Side-chain substitutions in a minibinder against a bacterial Aha1-like protein

The target is a bacterial Activator of Hsp90 ATPase homologue 1/2-like C-terminal domain-containing protein, and the binder is a 73-residue minibinder.

Target sequence: MATIHHQASIDAPLKKVYRAISTPEGISEWWDKQTAVETDRGLVLEHNPGPEHGVVQLLVVDSVPDKRVEWECISTHPKSSPASVWTGTHFIFELTEERANSTTVDFRQTGYDERSEFYSFNRDAWREVLRNLKKTVEAQTL

Starting design: QSFKELFSSPEGKAFKSYLYGLIGRPAVNRIIERAEEIEEEEEDEDEEETIKFLEKIKAFYPKWLKKKAKEKQ

The predicted pose of the binder on its target:
């Protein structure tokens, strides 16, 4: 079991960064379009990478204002889809205010099978996704 | 060969759709934009890690084509 781990420094206020990672609208601005569905297990964020993959469902298992957001991938996907490696993994964002307009995002995806052929691709992909988060939130702050 | 040219064929478009499951639609589109920005020198956040990732994707395409061919047997 492995953890993908990245850190990003964002020139934006803590609350703007928290909004960007904690709301469907905010997440949709830097990542795939999210729709929110309330379920018996809690709030589920959904996005659709296409019919060959199936809808990705991310249960919001923790959301602490201005501090932390955690998702669990609860959907299953065909083995032929790279999304199949997400099932059961957790996505964890932890925020630290460095100063009024500087926030550090500590991102982890836990429970990953490092023997998967997609491990290094997923790690590199999330670095690029977090770069998009940074650019998006910073553009909104200027 | 640019990412635009790579993704122009039917096989390349299928590969793009496959990548959506790995990194999502906007991330794929933004990676293509970043490749163009790096080529045009419009962006000063050019990072060697991003270039290495782009090369990894390009190198994966022929492997992916072989896997697709075997899956259809």
């Amino acid at each position: 079991m492995a953890t993908i781990h990245h850190q990003a420094s964002i020139d934006a206020p803590l609350k703007k960064v928290y909004r960007a990672i904690s709301t469907p609208e905010g997440i949709s601005e830097w990542w795939d379009k999210q729709t929110a569905v309330e379920t018996d297990r809690g709030l589920v964020l959904e996005h659709n990478p296409g019919p060959e993959h199936g809808v990705v469902q991310l249960l919001v298992v923790d959301s602490v204002p201005d501090k932390r957001v955690e998702w669990e991938c609860i959907s299953t996907h065909p083995k032929s889809s790279p999304a199949s490696v997400w099932t059961g993994t957790h996505f964890i964002f932890e925020l630290t205010e460095e100063r009024a307009n500087s926030t550090t995002v500590d991102f982890r995806q836990t429970g990953y099978d490092e023997r998967s052929e997609f491990y290094s691709f997923n790690r590199d992909a999330w670095r690029e996704v977090l770069r998009n988060l940074k650019k998006t939130v910073e553009a909104q702050t200027l | 060969q640019s990412f635009k040219e790579l993704f122009s064929s039917p096989e390349g478009k299928a590969f793009k759709s496959y990548l959506y499951g790995l990194i999502g639609r906007p991330a794929v589109n933004r990676i293509i934009e970043r490749a163009e920005e790096i080529e045009e020198e419009e962006e000063d956040e050019d990072e060697e890690e991003t270039i290495k990732f782009l090369e990894k994707i390009k190198a994966f395409y022929p492997k992916w084509l072989k896997k697709k061919a075997k899956e259809k047997q």

All structures and binding effects here are computed rather than measured.

Binder helix 2 rests Y18, L22 and I23 on a surface formed by target P82, F118, F121, N122 and A125, while binder Y20 and G21 meet the target loop bearing P49 and H53. Helix 3 reaches target W31, D32 and N132, and helix 4 lays F53 and F60 along the target helix containing F121. Binder K56 and K67 form salt bridges with target D124 and E117, respectively.

Each mutant carries one substitution in the binder and is compared with its parent, the best design so far.

1. Y18F removes the hydroxyl from a helix 2 ring that lies against target P82 and F118. Carrying it, the modelled complex appears about as stable as the parent, which is kept. Phenylalanine retains both contacts, suggesting that the hydroxyl adds little in this parent.

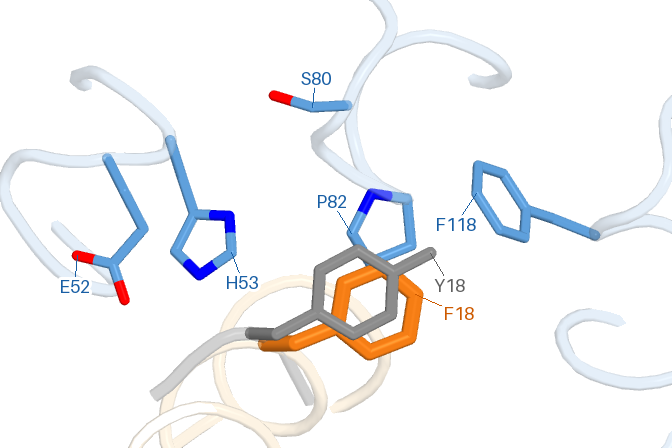
Y18F near target H53, P82 and F118, with the old side chain gray, the new one orange and target residues blue. In every panel, a dashed line is a polar contact in that particular model; the text counts only contacts that most of the models share.

2. G21Y adds a large ring in helix 2, where glycine's backbone hydrogen-bonds to target H53 and A83. With it applied, predicted binding is reduced. Tyrosine contacts target P49, V56, A83 and W86 and hydrogen-bonds to W86, but the backbone bonds disappear. The added contacts probably cannot make up for disturbing a close backbone approach.

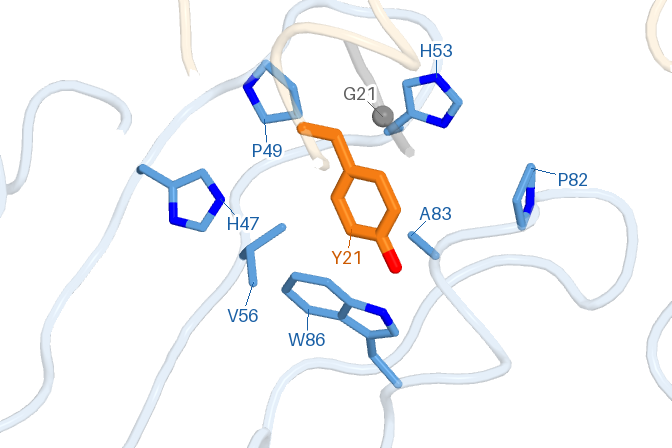
G21Y among target P49, V56, A83 and W86.

3. Y20R replaces a helix 2 ring resting on target P49 with a flexible, positive side chain. Following this substitution, the complex shows impaired binding in the prediction. Arginine only grazes target P49 and H53, so the likely cost is the lost fit of an aromatic face against proline.

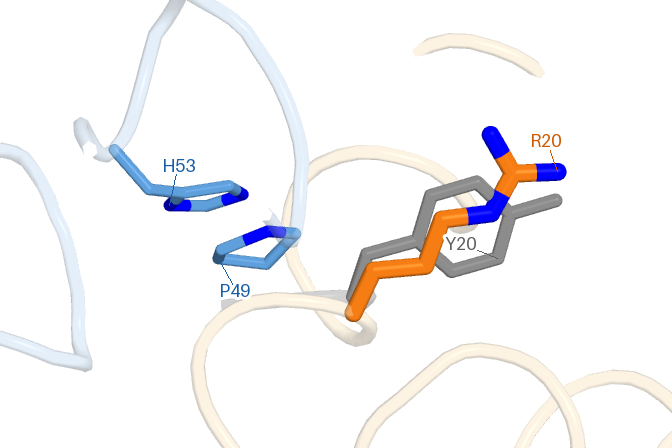
Y20R beside target P49 and H53.

4. L22E puts an acid in helix 2, where leucine nestles against target P82, F121 and N122. Given this change, the mutant is expected to fall short of the parent in binding. Glutamate still reaches P82 and F121 but loses N122, and burying its charge against nonpolar rings is probably costly.

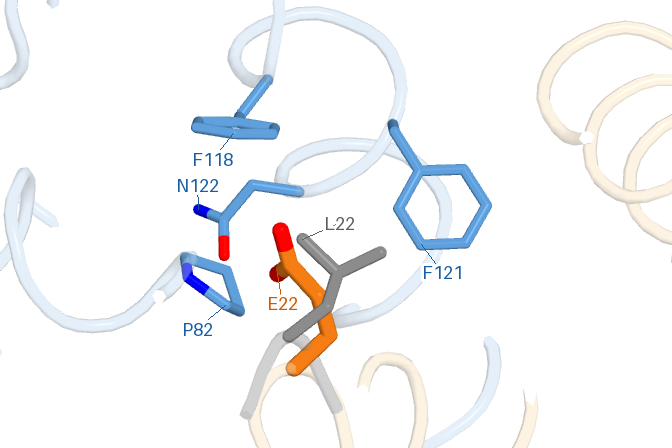
L22E with target P82, F118, F121 and N122.

5. E45R reverses the charge of a binder loop residue that has no lasting contact with the target. After the substitution, computed affinity is about the same, and the parent stays. Arginine finds no steady partner either, consistent with a position facing solvent.

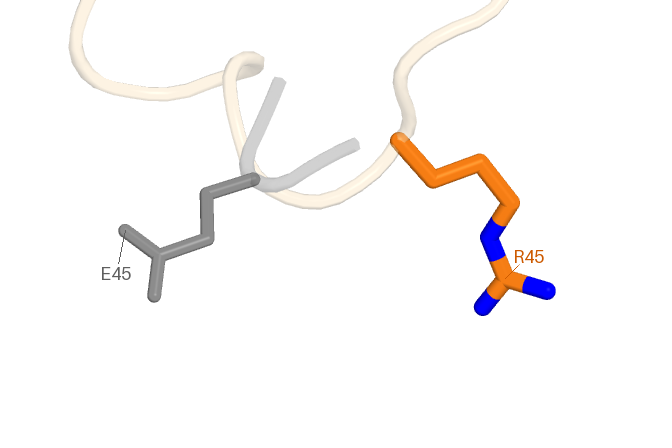
E45R, with the old binder laid onto the new pose and no target residue close enough to draw.

6. I57F enlarges a helix 4 residue that just brushes target F121. For this binder, the substitution is predicted to hinder binding. The new ring does pack against F121, but backbone hydrogen bonds from binder G21 to target A83 and from binder E49 to target R127 vanish. The extra bulk may shift how the binder sits.

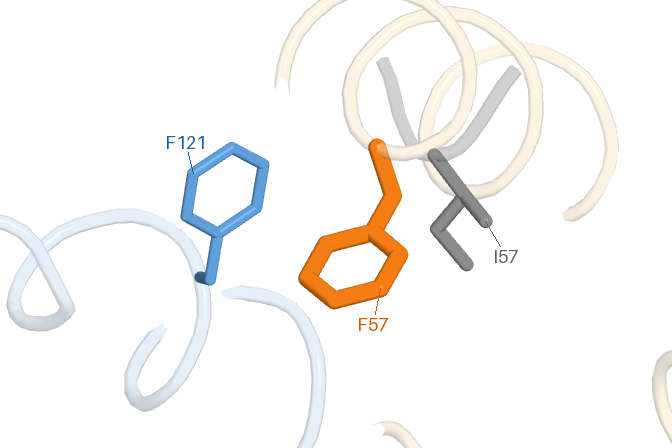
I57F next to target F121.

7. A27L lengthens a helix 3 side chain that scarcely reaches target V129. Carrying it, the modelled complex appears more stable, and this mutant becomes the parent. Leucine lies against target V129 and N132, probably filling space that alanine leaves open. The interface also adjusts elsewhere: binder L19 meets target F121 and binder S17 hydrogen-bonds to target E52, while binder Y20 loses its packing and G21 its backbone bonds to the target.

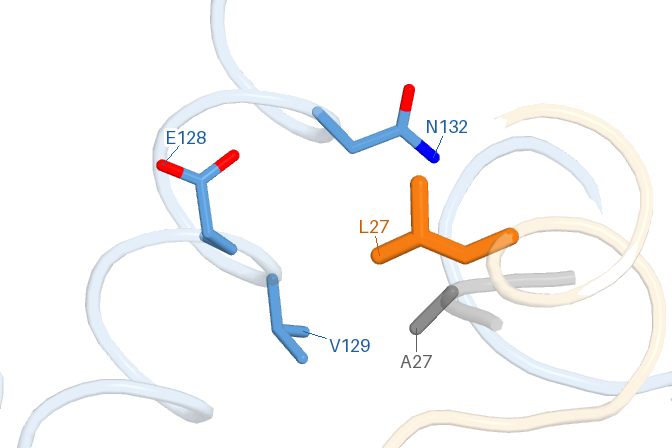
A27L with target E128, V129 and N132.

8. K63E reverses a helix 4 charge in glancing contact with target F118. With it applied, predicted binding is roughly maintained, and the A27L parent is kept. Glutamate is equally peripheral, which may be why either charge serves.

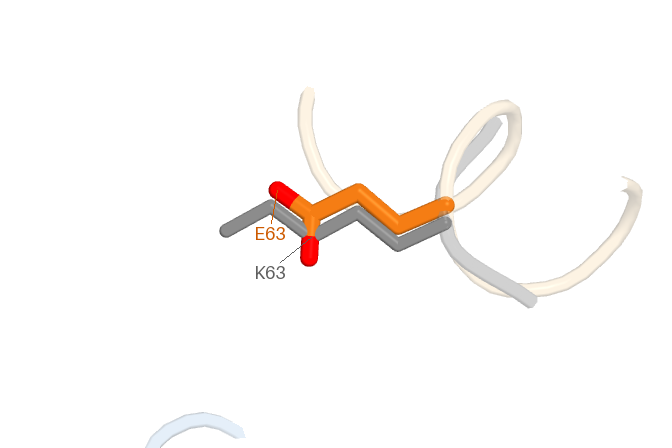
K63E, with no target residue near enough to be shown.

9. L22F introduces a ring where leucine, in this parent, contacts target P82, F121, N122 and A125. Following the change, the complex is predicted to show impaired binding. Phenylalanine keeps P82 and F121 and gains target F118, but gives up N122 and A125. Together with L22E, this suggests that the site favors leucine's shape as well as its nonpolar character.

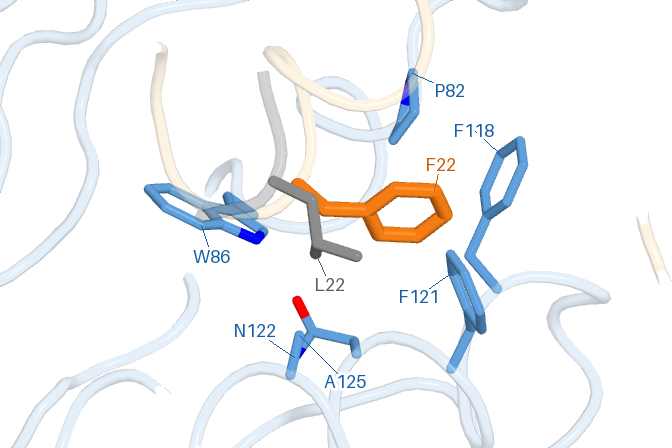
L22F among target P82, F118, F121, N122 and A125.

10. E49L removes the charge from a helix 4 residue lying against target R131. Given this substitution, the mutant is expected to fall far short of the parent in binding. Leucine still touches R131, so lost packing does not explain the drop. Attraction between acid and arginine may matter, although the parent shows no salt bridge between them.

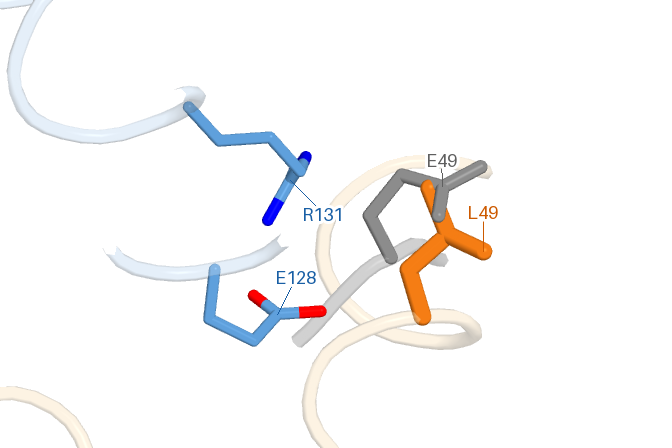
E49L near target E128 and R131.

11. G21A adds a methyl group where glycine now lightly skirts target P49, H53, P82 and W86. After the substitution, computed affinity is lower. Alanine makes firmer contact with P49, H53 and P82, so the contacts alone offer no explanation. As with G21Y, a side chain may keep the backbone from settling close to the target loops.

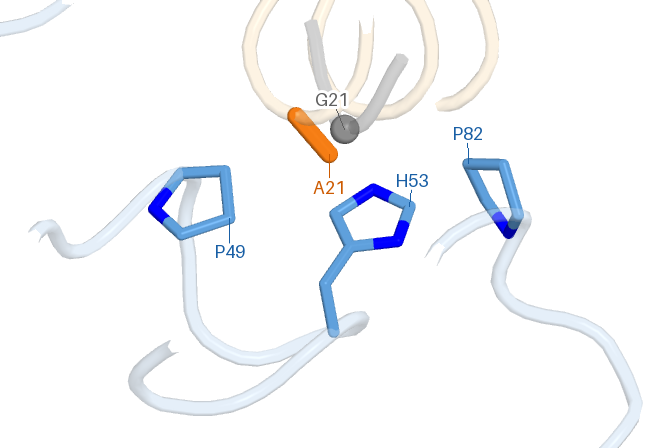
G21A beside target P49, H53 and P82.

12. E49V places a short, branched side chain where glutamate meets target R131. For this binder, it is predicted to hinder binding severely. Valine keeps that contact, but hydrogen bonds from binder R30 to target N132 and from binder T50 to target R131 are lost. Valine suits helices poorly, yet helix-friendly leucine also fares badly, so the missing carboxylate is the likelier shared cause.

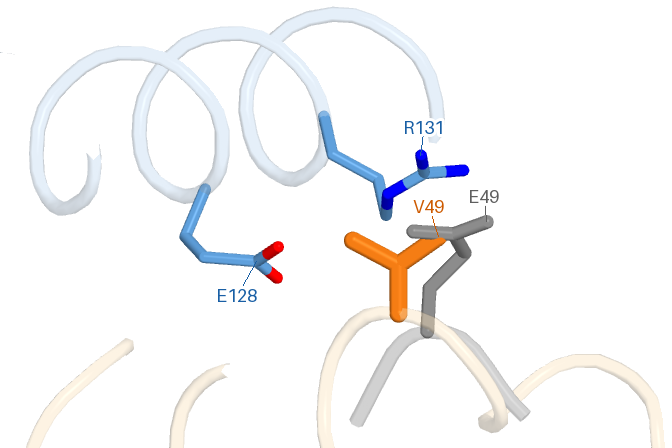
E49V near target E128 and R131.

13. I23W puts a bulky double ring in helix 2, where isoleucine sits on target A125 and V129. Carrying it, the modelled complex appears far less stable than the parent. Tryptophan contacts target F121 and A125 and makes a backbone hydrogen bond to target W31, but leaves V129. Binder L19 and L22 lose contact with F121 and A125, respectively, suggesting that the ring crowds its neighbors.

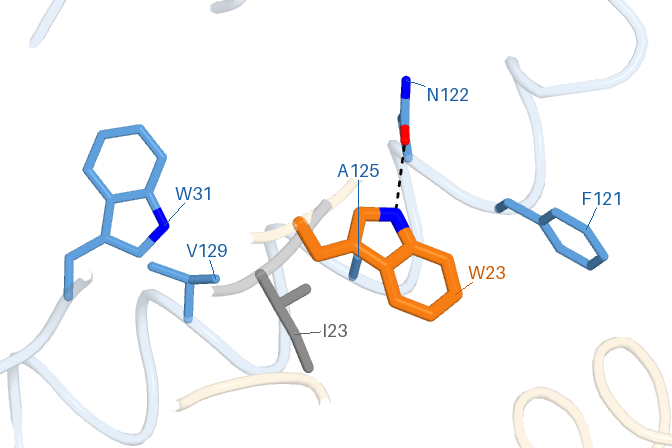
I23W among target W31, F121, A125 and V129.

14. F53I removes a helix 4 ring that covers target A125 and E128. With it applied, predicted binding is greatly reduced. Isoleucine holds only E128, and binder W64 loses contact with target F118. The ring's reach and broad face probably help seat helix 4.

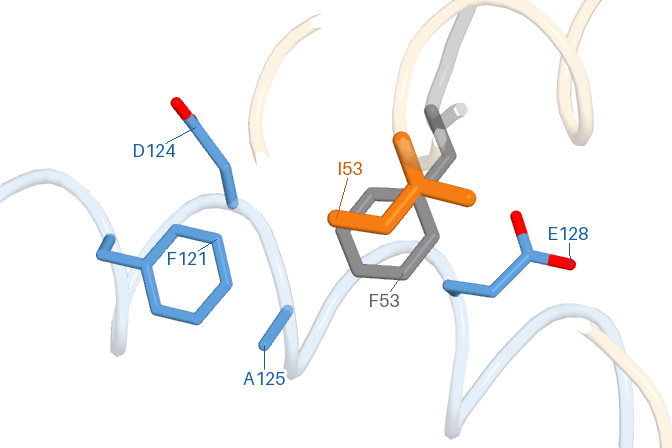
F53I with target F121, D124, A125 and E128.

15. I23M exchanges the isoleucine on target A125 and V129 for a longer, unbranched side chain. After the substitution, computed affinity is higher, and this mutant becomes the parent. Methionine keeps both contacts and adds target E128, while binder Y18 gains a hydrogen bond to target N122. A slender, flexible chain plausibly follows this surface better than branched isoleucine or rigid tryptophan.

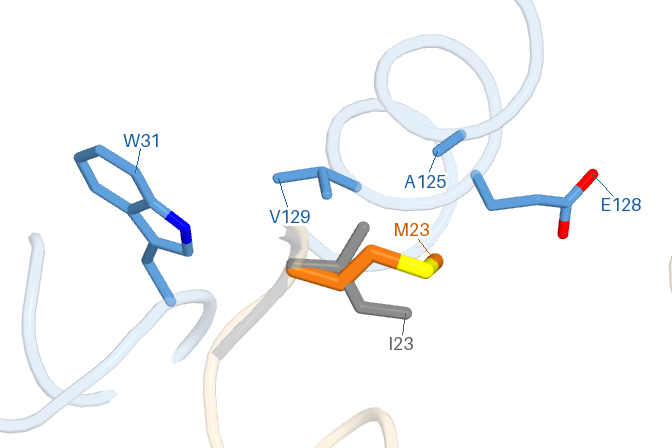
I23M among target W31, A125, E128 and V129.

16. Y18A trims away the ring that touches target P82 and F118 and now hydrogen-bonds to target N122. Given this change, the mutant is expected to fall short of the parent in binding. Alanine contacts target H53 and P82 but loses F118 and N122, and binder S17 gives up its hydrogen bonds to target E52 and H53. Since Y18F is tolerated in the starting design, the ring is probably the main loss.

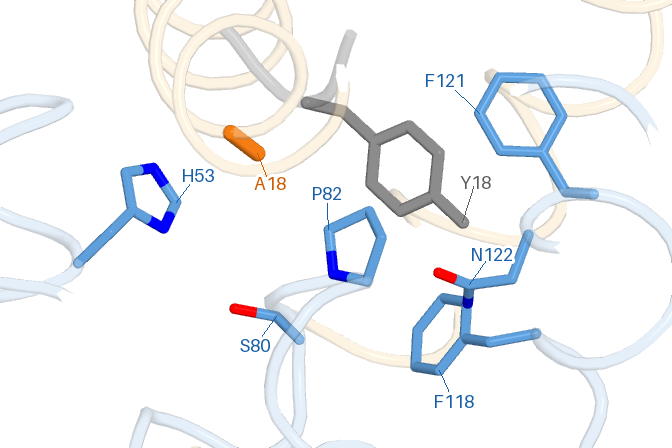
Y18A with target H53, P82, F118 and N122.

The best design overall carries A27L and I23M. It is predicted to bind far better than the starting design, and its interface is modelled with confidence.

Final design: QSFKELFSSPEGKAFKSYLYGLMGRPLVNRIIERAEEIEEEEEDEDEEETIKFLEKIKAFYPKWLKKKAKEKQ

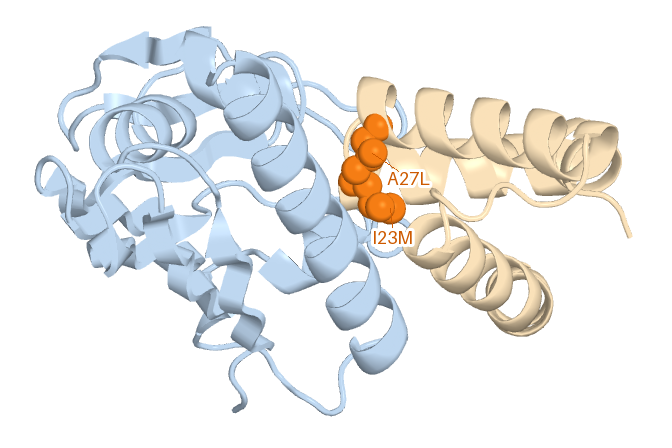
The whole final complex, with the target pale blue, the binder pale orange and the substituted side chains M23 and L27 as orange spheres.

Against this target, the predictions favor closely fitted nonpolar side chains along the target's helical surface from F121 to N132. On the binder, that means leucine at 22, flexible methionine at 23, leucine at 27 and an aromatic ring at 53. They also favor a ring at binder position 18 against target P82 and F118, glycine at 21 beside the target loops, glutamate at 49 near target R131 and, at least in the starting design, tyrosine over arginine at 20.

Charge reversal at the peripheral binder positions 45 and 63 makes little predicted difference. The changes to avoid are adding a side chain at 21, placing an acid at 22, forcing rings into 22, 23 or 57, removing them from 18 or 53, and making 49 nonpolar. Several such mutants gain contacts yet lose predicted affinity, so a new contact has to be weighed against what it displaces.